# Shaping an antibody Fv against an archaeal MoaD family protein

The starting design is an antibody Fv that sits across exposed strands of its target, an archaeal MoaD family protein, and reaches the neighboring loops and a helix.

Target: MGVHVMVKVKVKFFASLRDKYKVREVEVDCDGGLESLMHSLDSKVKGVRRDLFDDEKRTVKDNVLFLLNGVNVKTMKEPIRFKDGDIVSIFPPIAGG

Starting design: VH: EVQLVQSGAEVKKPGSSVKVSCKASGGNFSTSIINWVRQAPGQGLEWMGGILVIFGNTNYAQKFQGRVTITADESTSTAYMELSSLRSEDTAVYFCARMGFEDPDTSFIWGQGTMVTVSS VL: QSVLTQPPSASGTPGLRVTISCSGSSSIIEKNDLNWYQHLPGTAPKLLIHSDDKRPSGVPDRFSGSKSGTSASLAISGLQSEDEADYYCAAVEYDRLGQVFGGGTKLTVL

Computed backbone of the complex, before any changes:
């Protein structure tokens, strides 16, 4: 009885991440959780977990803009649960003026 | 549906300042970049600067550095551009434009433009 | 001088095809998403092409974009008199919170 439904998420990289990773977007399969997404993403884009995820807090790094369908995940009250067809948009740390 | 509505036309004297507003409705204002772009008579589109609203980061074209200030107020979903030390060559239509990150159909929406005339 | 170079003018015959070029360095053209805007004086610019070659909803498929190396092109097939306008290419620079505009091309329909 351990059927695990995978969801397909499109991940878009913006700004300097496009240069760093040499890709504008990828599709990944995950179990719906953030750590599962980051694991699948890291397997396709080497180094992305180290760059964007805070292992101690088990969430995205504070200065990374991580949007789920245009919504900043840091403002969400509930744990992230990705659905099939979700779009994640990721911006690198931006030093402010 | 995303719209940007700008403040009305202004007539200014050389040496003064102008502040143009750009009110957004629809879409995610905080998670967008608001650009300011102008067009002087007979000229092309000229980028002035932008703001990433959520973090308040700005970048300005070198030409306007020191004279332009771009701000945003999330509580009213309004961006502002202030241009100081006005000269006659600053006479132009000033546009705000949204750069969004999610739906391309709503990511590059422009305001209607604000005519600023600088004359003695 | 504009970082992105467009011809200052172009002309075409109704019903035929016209192309408008946009050129620059590979660090601008190849690196960034490229947009095309239609601009009728007295109105806001209108997005025709985003992401190099994609049409937003509501833009007729007679408008098409392409990009290769240091060059990009807007093509208009089945040219109509209402296509007479100014056309701008723009590179989207997310790192710089802005866009780099070409000098613009005034299209005349004869």
């Amino acid at each position: 009885m351990g059927v695990h439904v995978m969801v397909k998420v499109k991940v878009k990289f913006f700004a300097s991440l496009r240069d760093k990773y040499k890709v504008r977007e990828v599709e990944v399969d995950c179990d719906g959780g953030l750590e599962s997404l980051m694991h699948s993403l890291d397997s396709k884009v080497k180094g992305v977990r180290r760059d964007l995820f805070d292992d101690e807090k088990r969430t995205v790094k504070d200065n990374v803009l991580f949007l789920l369908n245009g919504v900043n995940v840091k403002t969400m009250k509930e744990p992230i649960r990705f659905k099939d067809g979700d779009i994640v948009s990721i911006f690198p740390p931006i030093a402010g003026g | 549906e995303v719209q940007l509505v700008q403040s009305g036309a202004e007539v200014k004297k050389p040496g003064s300042s102008v502040k143009v507003s750009c009110k957004a409705s629809g879409g995610n204002f905080s998670t967008s970049i608001i650009n300011w772009v102008r067009q002087a008579p007979g000229q092309g589109l000229e980028w002035m600067g932008g703001i990433l609203v959520i973090f308040g980061n700005t970048n300005y074209a070198q030409k306007f550095q020191g004279r332009v200030t771009i701000t945003a107020d999330e509580s009213t979903s309004t961006a502002y551009m202030e241009l100081s030390s006005l000269r006659s060559e600053d006479t132009a239509v000033y546009f705000c434009a949204r750069m969004g990150f999610e739906d391309p159909d709503t990511s590059f929406i422009w305001g209607q433009g604000t005519m600023v005339t600088v004359s003695s | 001088q504009s970082v992105l170079t467009q011809p200052p003018s172009a002309s075409g015959t109704p019903g035929l095809r016209v192309t408008i070029s946009c050129s620059g360095s590979s660090s601008i053209i190849e690196k960034n998403d490229l947009n095309w805007y239609q601009h009728l004086p007295g109105t806001a610019p209108k997005l025709l092409i985003h992401s190099d070659d994609k049409r937003p909803s509501g833009v007729p498929d007679r408008f098409s974009g392409s990009k290769s190396g240091t060059s990009a092109s807007l093509a208009i097939s089945g040219l109509q008199s209402e296509d007479e306008a100014d056309y701008y290419c723009a590179a989207v620079e997310y790192d710089r919170l802005g866009q780099v505009f070409g000098g613009g091309t005034k299209l005349t329909v004869l």

Numbering is sequential along each chain. Binder residues carry VH or VL, and unprefixed residues belong to the target.

VH Phe101 lies against Phe14, Leu67 and Phe91, its backbone hydrogen-bonded to Ser89. VH Asn28 and VH Thr31 bond to the Gly70 backbone, while VH Ile54 and VH Phe55 cover Leu65. VL Tyr94 rests on Phe14, Ala15 and Arg18. Salt bridges join VL Asp33 to Arg18 and Arg24, VL Asp52 to Arg24, and VL Lys31 to Asp19.

Every structure and binding outcome here comes from computation rather than experiment.

## The strand face and its rim

What happens with VH F101A + VL Y94P?

Prediction: The calculation strongly disfavors this candidate and finds no reliable pose. Removing both rings from Phe14 probably costs hydrophobic packing, and proline may also distort its loop.

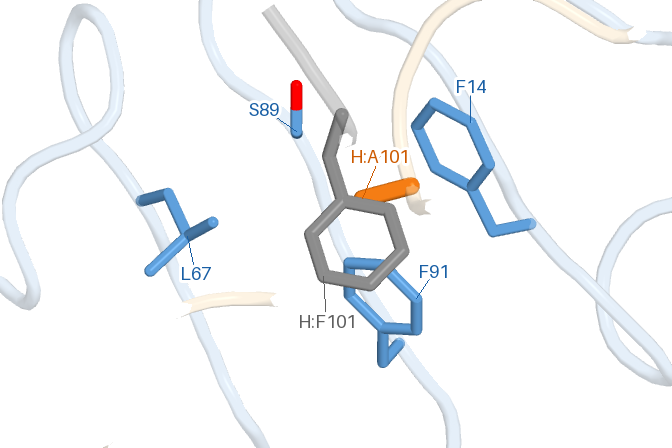
VH F101A beside Phe14, Leu67, Ser89 and Phe91, with the old side chain gray, the new one orange and target residues blue. Dashes in these pictures mark polar contacts in a single prediction; some don't hold up in repeat predictions, and the text doesn't count them.

How does VH F101W fare?

Prediction: It is predicted to bind far worse. Tryptophan keeps the three hydrophobic partners and adds Leu65, but the Ser89 bond disappears. The bulkier ring may push the backbone out of position.

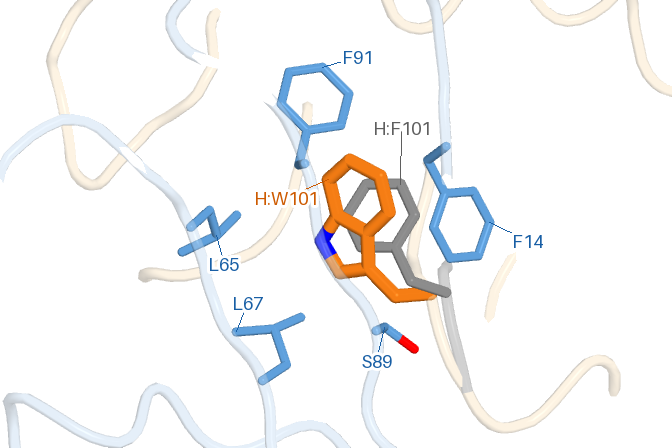
VH F101W with Phe14, Leu65, Leu67, Ser89 and Phe91.

What about VH I54M + VH F101W?

Prediction: The modelled interface deteriorates sharply, leaving no trustworthy pose. Tryptophan was already disfavored alone, and a flexible methionine replacing the isoleucine on Leu65 does not rescue it.

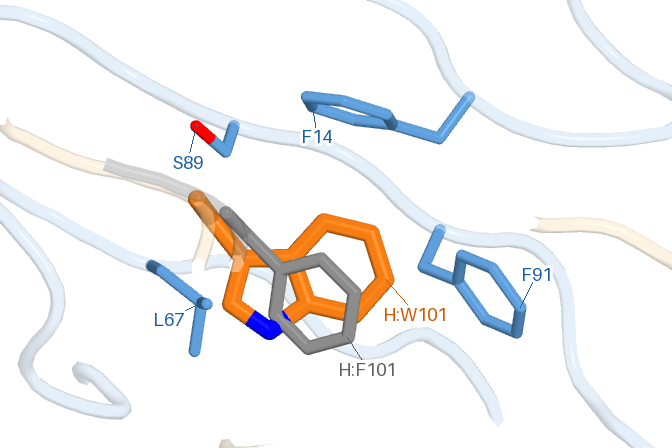
VH F101W with Phe14, Leu67, Ser89 and Phe91.

What follows from VL D33E + VL Y94I?

Prediction: Binding is expected to be far worse, and the Fv cannot be placed reliably. The longer acid may misalign the arginine salt bridges, while isoleucine lacks a flat ring for Phe14.

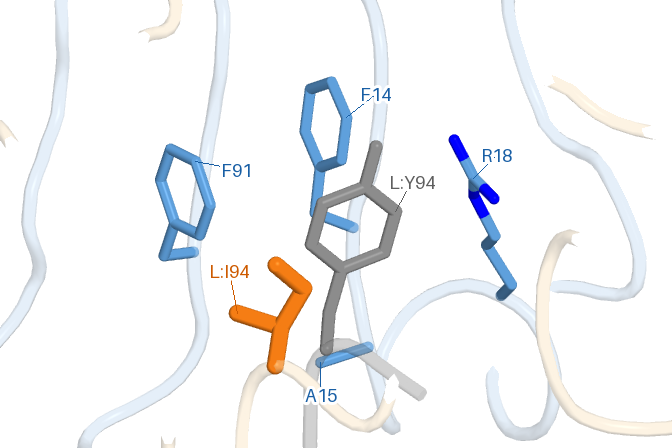
VL Y94I near Phe14, Ala15, Arg18 and Phe91.

How does VH N28Y + VL D95W compare?

Prediction: The pair is strongly disfavored by the calculation. VH Tyr28 trades the Gly70 hydrogen bond for simple packing, and VL Trp95 touches only Ala15, as aspartate did. The added bulk apparently buys little.

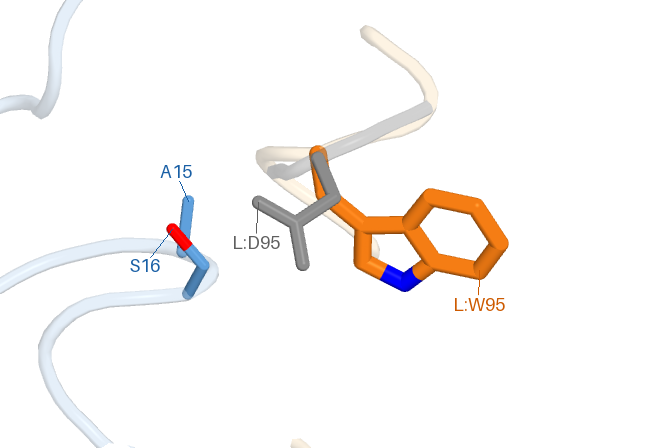
VL D95W beside Ala15 and Ser16.

What does VH F55Y do?

Prediction: The modelled interface improves, making this the working design. The ring, now bearing a hydroxyl, moves from Leu65 to the target's Ile94, and VL Tyr94 gains contact with Phe91. The benefit may come from this resettling.

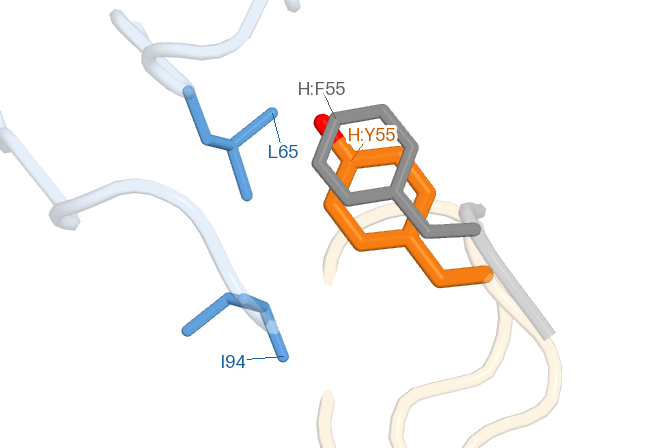
VH F55Y with target residues Leu65 and Ile94.

What happens with VL D33N + VL Y94H?

Prediction: This candidate is predicted to bind far worse than the working design, with no dependable pose. Asparagine removes the charge facing both arginines, and histidine offers Phe14 and Phe91 a smaller, more polar ring. Either could be responsible.

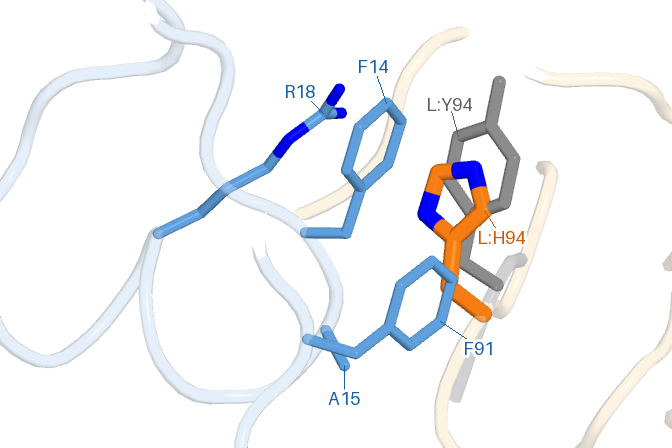
VL Y94H near Phe14, Ala15, Arg18 and Phe91.

## The VH loops around Ser89 and Gly70

How does VH T31Y + VH F101L fare?

Prediction: The modelled interface deteriorates greatly. VH Tyr31 keeps Leu67 and reaches Leu65 and Asn72, but gives up the Gly70 bond. VH Leu101 holds Ser89 and Phe91 while losing Phe14 and Leu67, suggesting too short a reach.

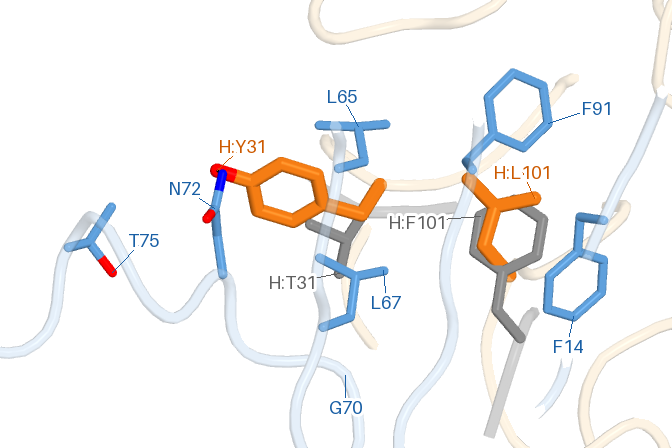
VH F101L + VH T31Y among Phe14, Leu65, Leu67, Gly70, Asn72 and Phe91.

What about VH F101M + VL Y94W?

Prediction: The calculation favors the pair, and both swaps are carried forward. Flexible, unbranched methionine preserves Phe14, Leu67, Phe91 and the Ser89 bond. VL Trp94 lies on Phe14 and Ala15, where tyrosine had Phe14 and Phe91. These similar contacts do not reveal which swap helps.

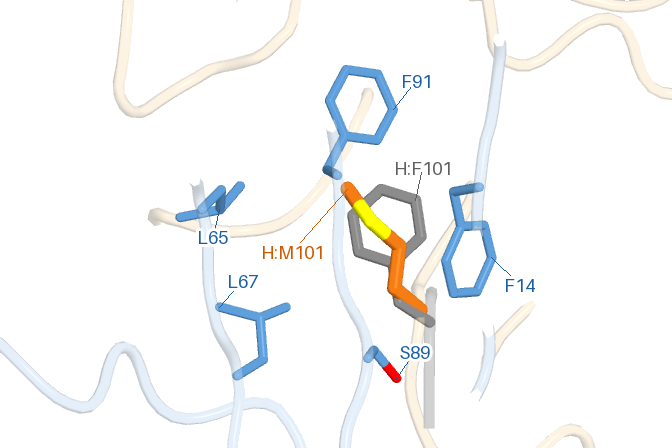
VH F101M with Phe14, Leu65, Leu67, Ser89 and Phe91.

What follows from VH Y55E + VH E102S?

Prediction: This candidate is predicted to bind better and becomes the working design. VH Glu55 leaves Ile94 and finds no stable partner. Where VH Glu102 leaned on Asn69 and Gly70, serine keeps Asn69, hydrogen-bonds to the Gly70 backbone and bonds through its own backbone to Lys12. Those bonds plausibly help, though neither swap is tested alone.

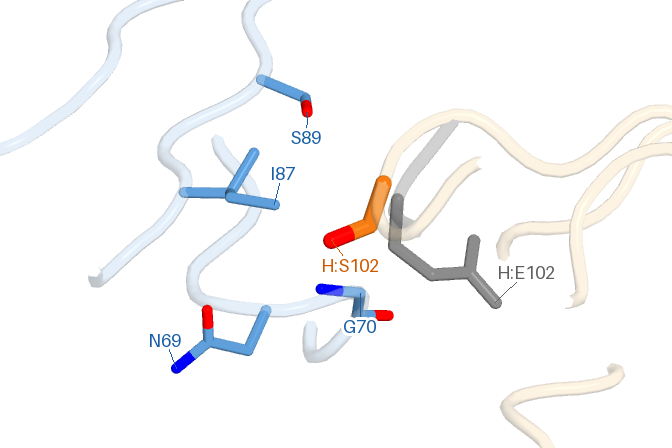
VH E102S near Asn69, Gly70, Ile87 and Ser89.

How does VH N28D + VH M101N compare?

Prediction: It is heavily disfavored by the calculation, and no convincing pose emerges. Asparagine probably suits methionine's hydrophobic patch poorly, while aspartate cannot donate a side-chain hydrogen bond to Gly70.

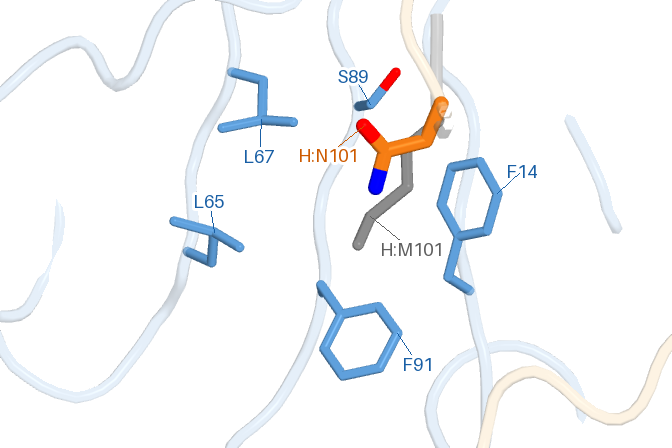
VH M101N laid onto the working design's pose, with Phe14, Leu65, Leu67, Ser89 and Phe91.

## The VL loops around Arg24

What does VL K31Y do?

Prediction: Binding is predicted to be far worse, with no reliable placement. In the working design, VL Lys31 bonds to Arg24 through its backbone, which tyrosine could also do in principle. Bulk or the lost charge near Asp19 may be the problem.

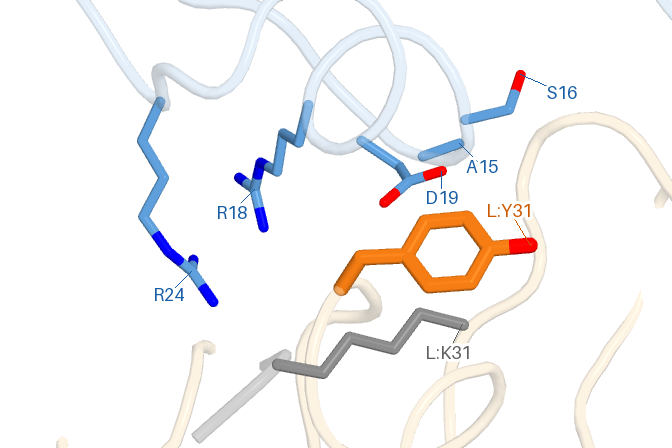
VL K31Y beside Ala15, Ser16, Arg18, Asp19 and Arg24.

What happens with VL E30R + VL W94E?

Prediction: The modelled interface deteriorates severely, and the pose is uncertain. Arginine puts positive charge on a residue that bonded to Arg24, while glutamate replaces the ring now covering Phe14, Ala15 and Phe91. Both look chemically mismatched.

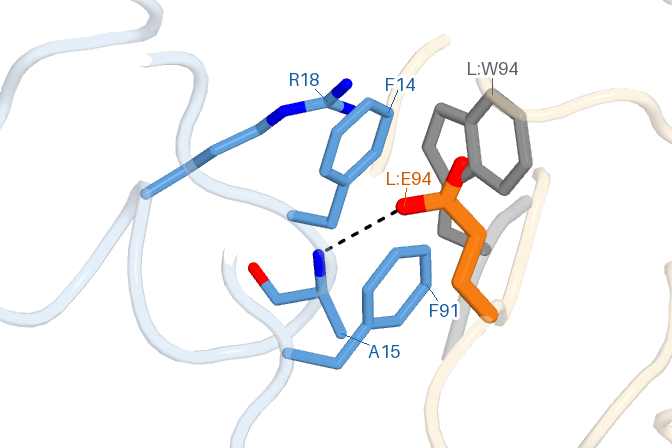
VL W94E near Phe14, Ala15, Arg18 and Phe91.

## The CDR1 edges and the CDR-H3 center

How does VH T31V + VL N32S fare?

Prediction: The calculation strongly disfavors it. Valine, lacking threonine's hydroxyl, keeps Leu67 but loses Asn72 and the Gly70 bond, and nearby packing on Asn69 and Gly70 thins. VL Ser32 gains a backbone bond to Arg24 as VL Lys31 loses one. New links from VL Lys31 to Asp19 and VH Asn57 to Ile94 apparently cannot compensate.

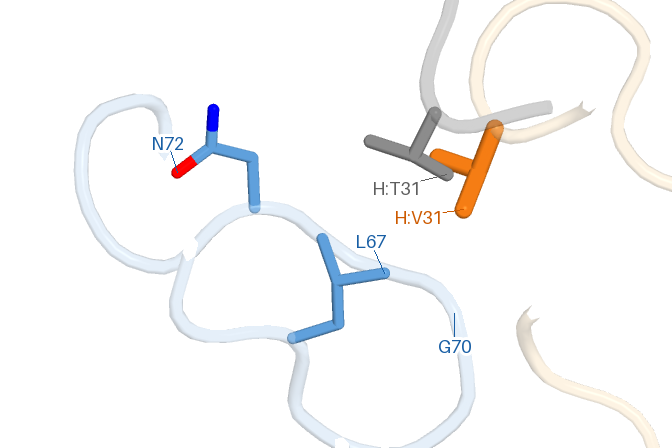
VH T31V with Leu67, Gly70 and Asn72.

What about VH T31D?

Prediction: This swap is predicted to bind far worse. Aspartate touches Gly70 without bonding and leaves Leu67 and Asn72, while VL Glu30 loses its Arg24 bond. Threonine's pairing of hydroxyl and methyl seems to matter, since tyrosine, valine and aspartate all forfeit the Gly70 bond.

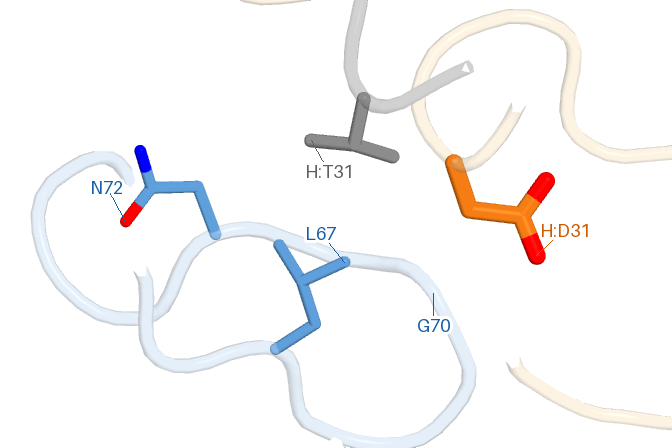
VH T31D with Leu67, Gly70 and Asn72.

What does VL K31Q do?

Prediction: The modelled interface deteriorates, though less than with tyrosine. Glutamine only grazes Asp19 and Arg24 and loses the backbone bond, although VH Ile33 gains Phe91. Both neutral replacements fall short, suggesting that lysine's charge helps position this loop.

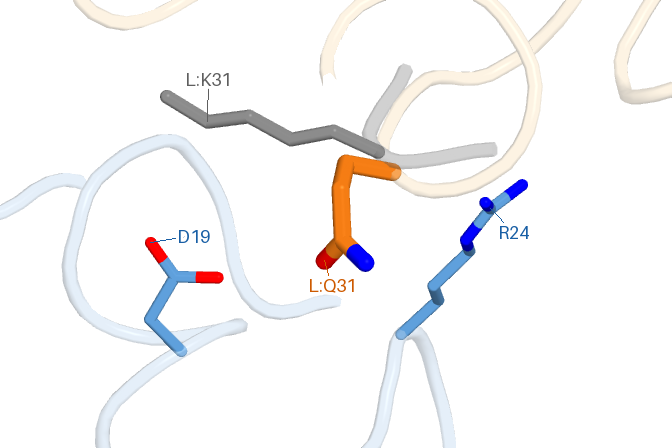
VL K31Q beside Asp19 and Arg24.

How does VH N28S + VL D33E compare?

Prediction: The pair is disfavored by the calculation. Shorter VH Ser28 loses the Gly70 bond and Val71 contact. VL Glu33 bridges to Arg18 but no longer Arg24, which also loses its bonds to VL Glu30 and VL Lys31. The acid's length may therefore matter alongside its charge.

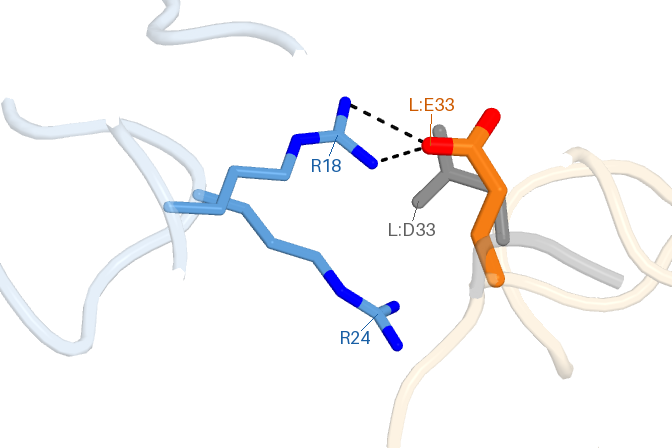
VL D33E with Arg18 and Arg24.

What follows from VH M101L + VH P104N?

Prediction: Much worse binding is expected, and no credible pose appears. Branched leucine may again fail to span the hydrophobic patch. VH Pro104 only brushed Lys12, but its rigidity could have supported the loop.

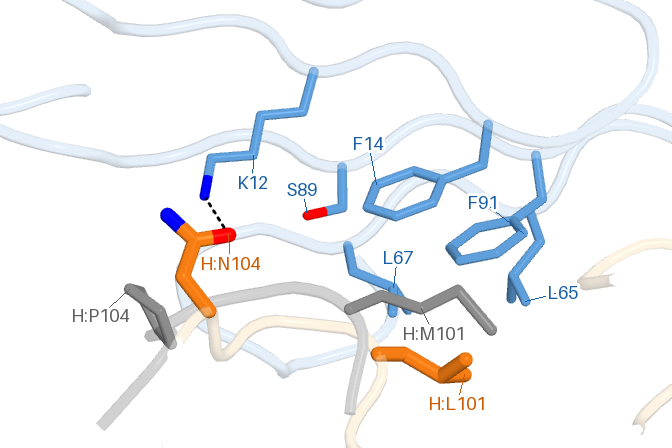
VH M101L + VH P104N among Lys12, Phe14, Leu65, Leu67, Ser89 and Phe91.

## The whole interface

The best design carries VH F55E + VH F101M + VH E102S + VL Y94W. It has a confidently modelled interface and is predicted to bind far better than the start.

Final design: VH: EVQLVQSGAEVKKPGSSVKVSCKASGGNFSTSIINWVRQAPGQGLEWMGGILVIEGNTNYAQKFQGRVTITADESTSTAYMELSSLRSEDTAVYFCARMGMSDPDTSFIWGQGTMVTVSS VL: QSVLTQPPSASGTPGLRVTISCSGSSSIIEKNDLNWYQHLPGTAPKLLIHSDDKRPSGVPDRFSGSKSGTSASLAISGLQSEDEADYYCAAVEWDRLGQVFGGGTKLTVL

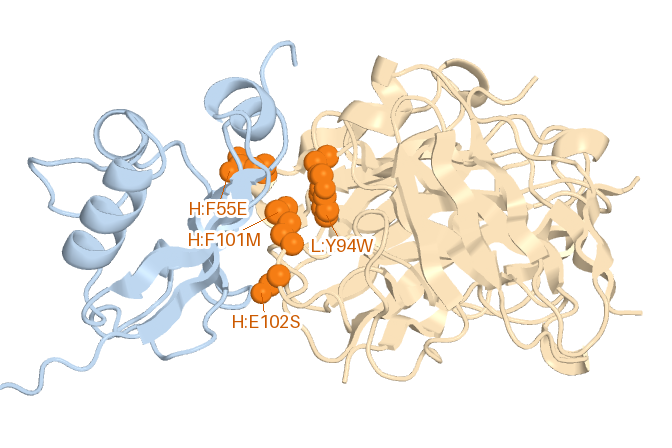
The final complex, with the target pale blue, the binder pale orange and side chains that differ from the start as orange spheres.

At the center, the predictions favor a hydrophobic side chain at VH 101 that spans Phe14, Leu67 and Phe91 while preserving the backbone bond to Ser89, as methionine and phenylalanine do. Beside it they favor a large aromatic at VL 94 and small, polar serine at VH 102, though both were changed only in pairs. VH Leu52 and VH Ile54 add hydrophobic cover, whereas VH 55 appears to need no steady contact.

At the edges, the calculation prefers VH Asn28 and VH Thr31 as hydrogen-bond partners for Gly70, lysine at VL 31, and short, acidic VL Asp33 between Arg18 and Arg24, accompanied by VL Asp52.

The predictions argue against tryptophan at VH 101 and, less directly, against short or polar residues there. They also discourage removing the large ring at VL 94, disturbing the Arg24 network, or trading a Gly70 hydrogen bond for extra bulk.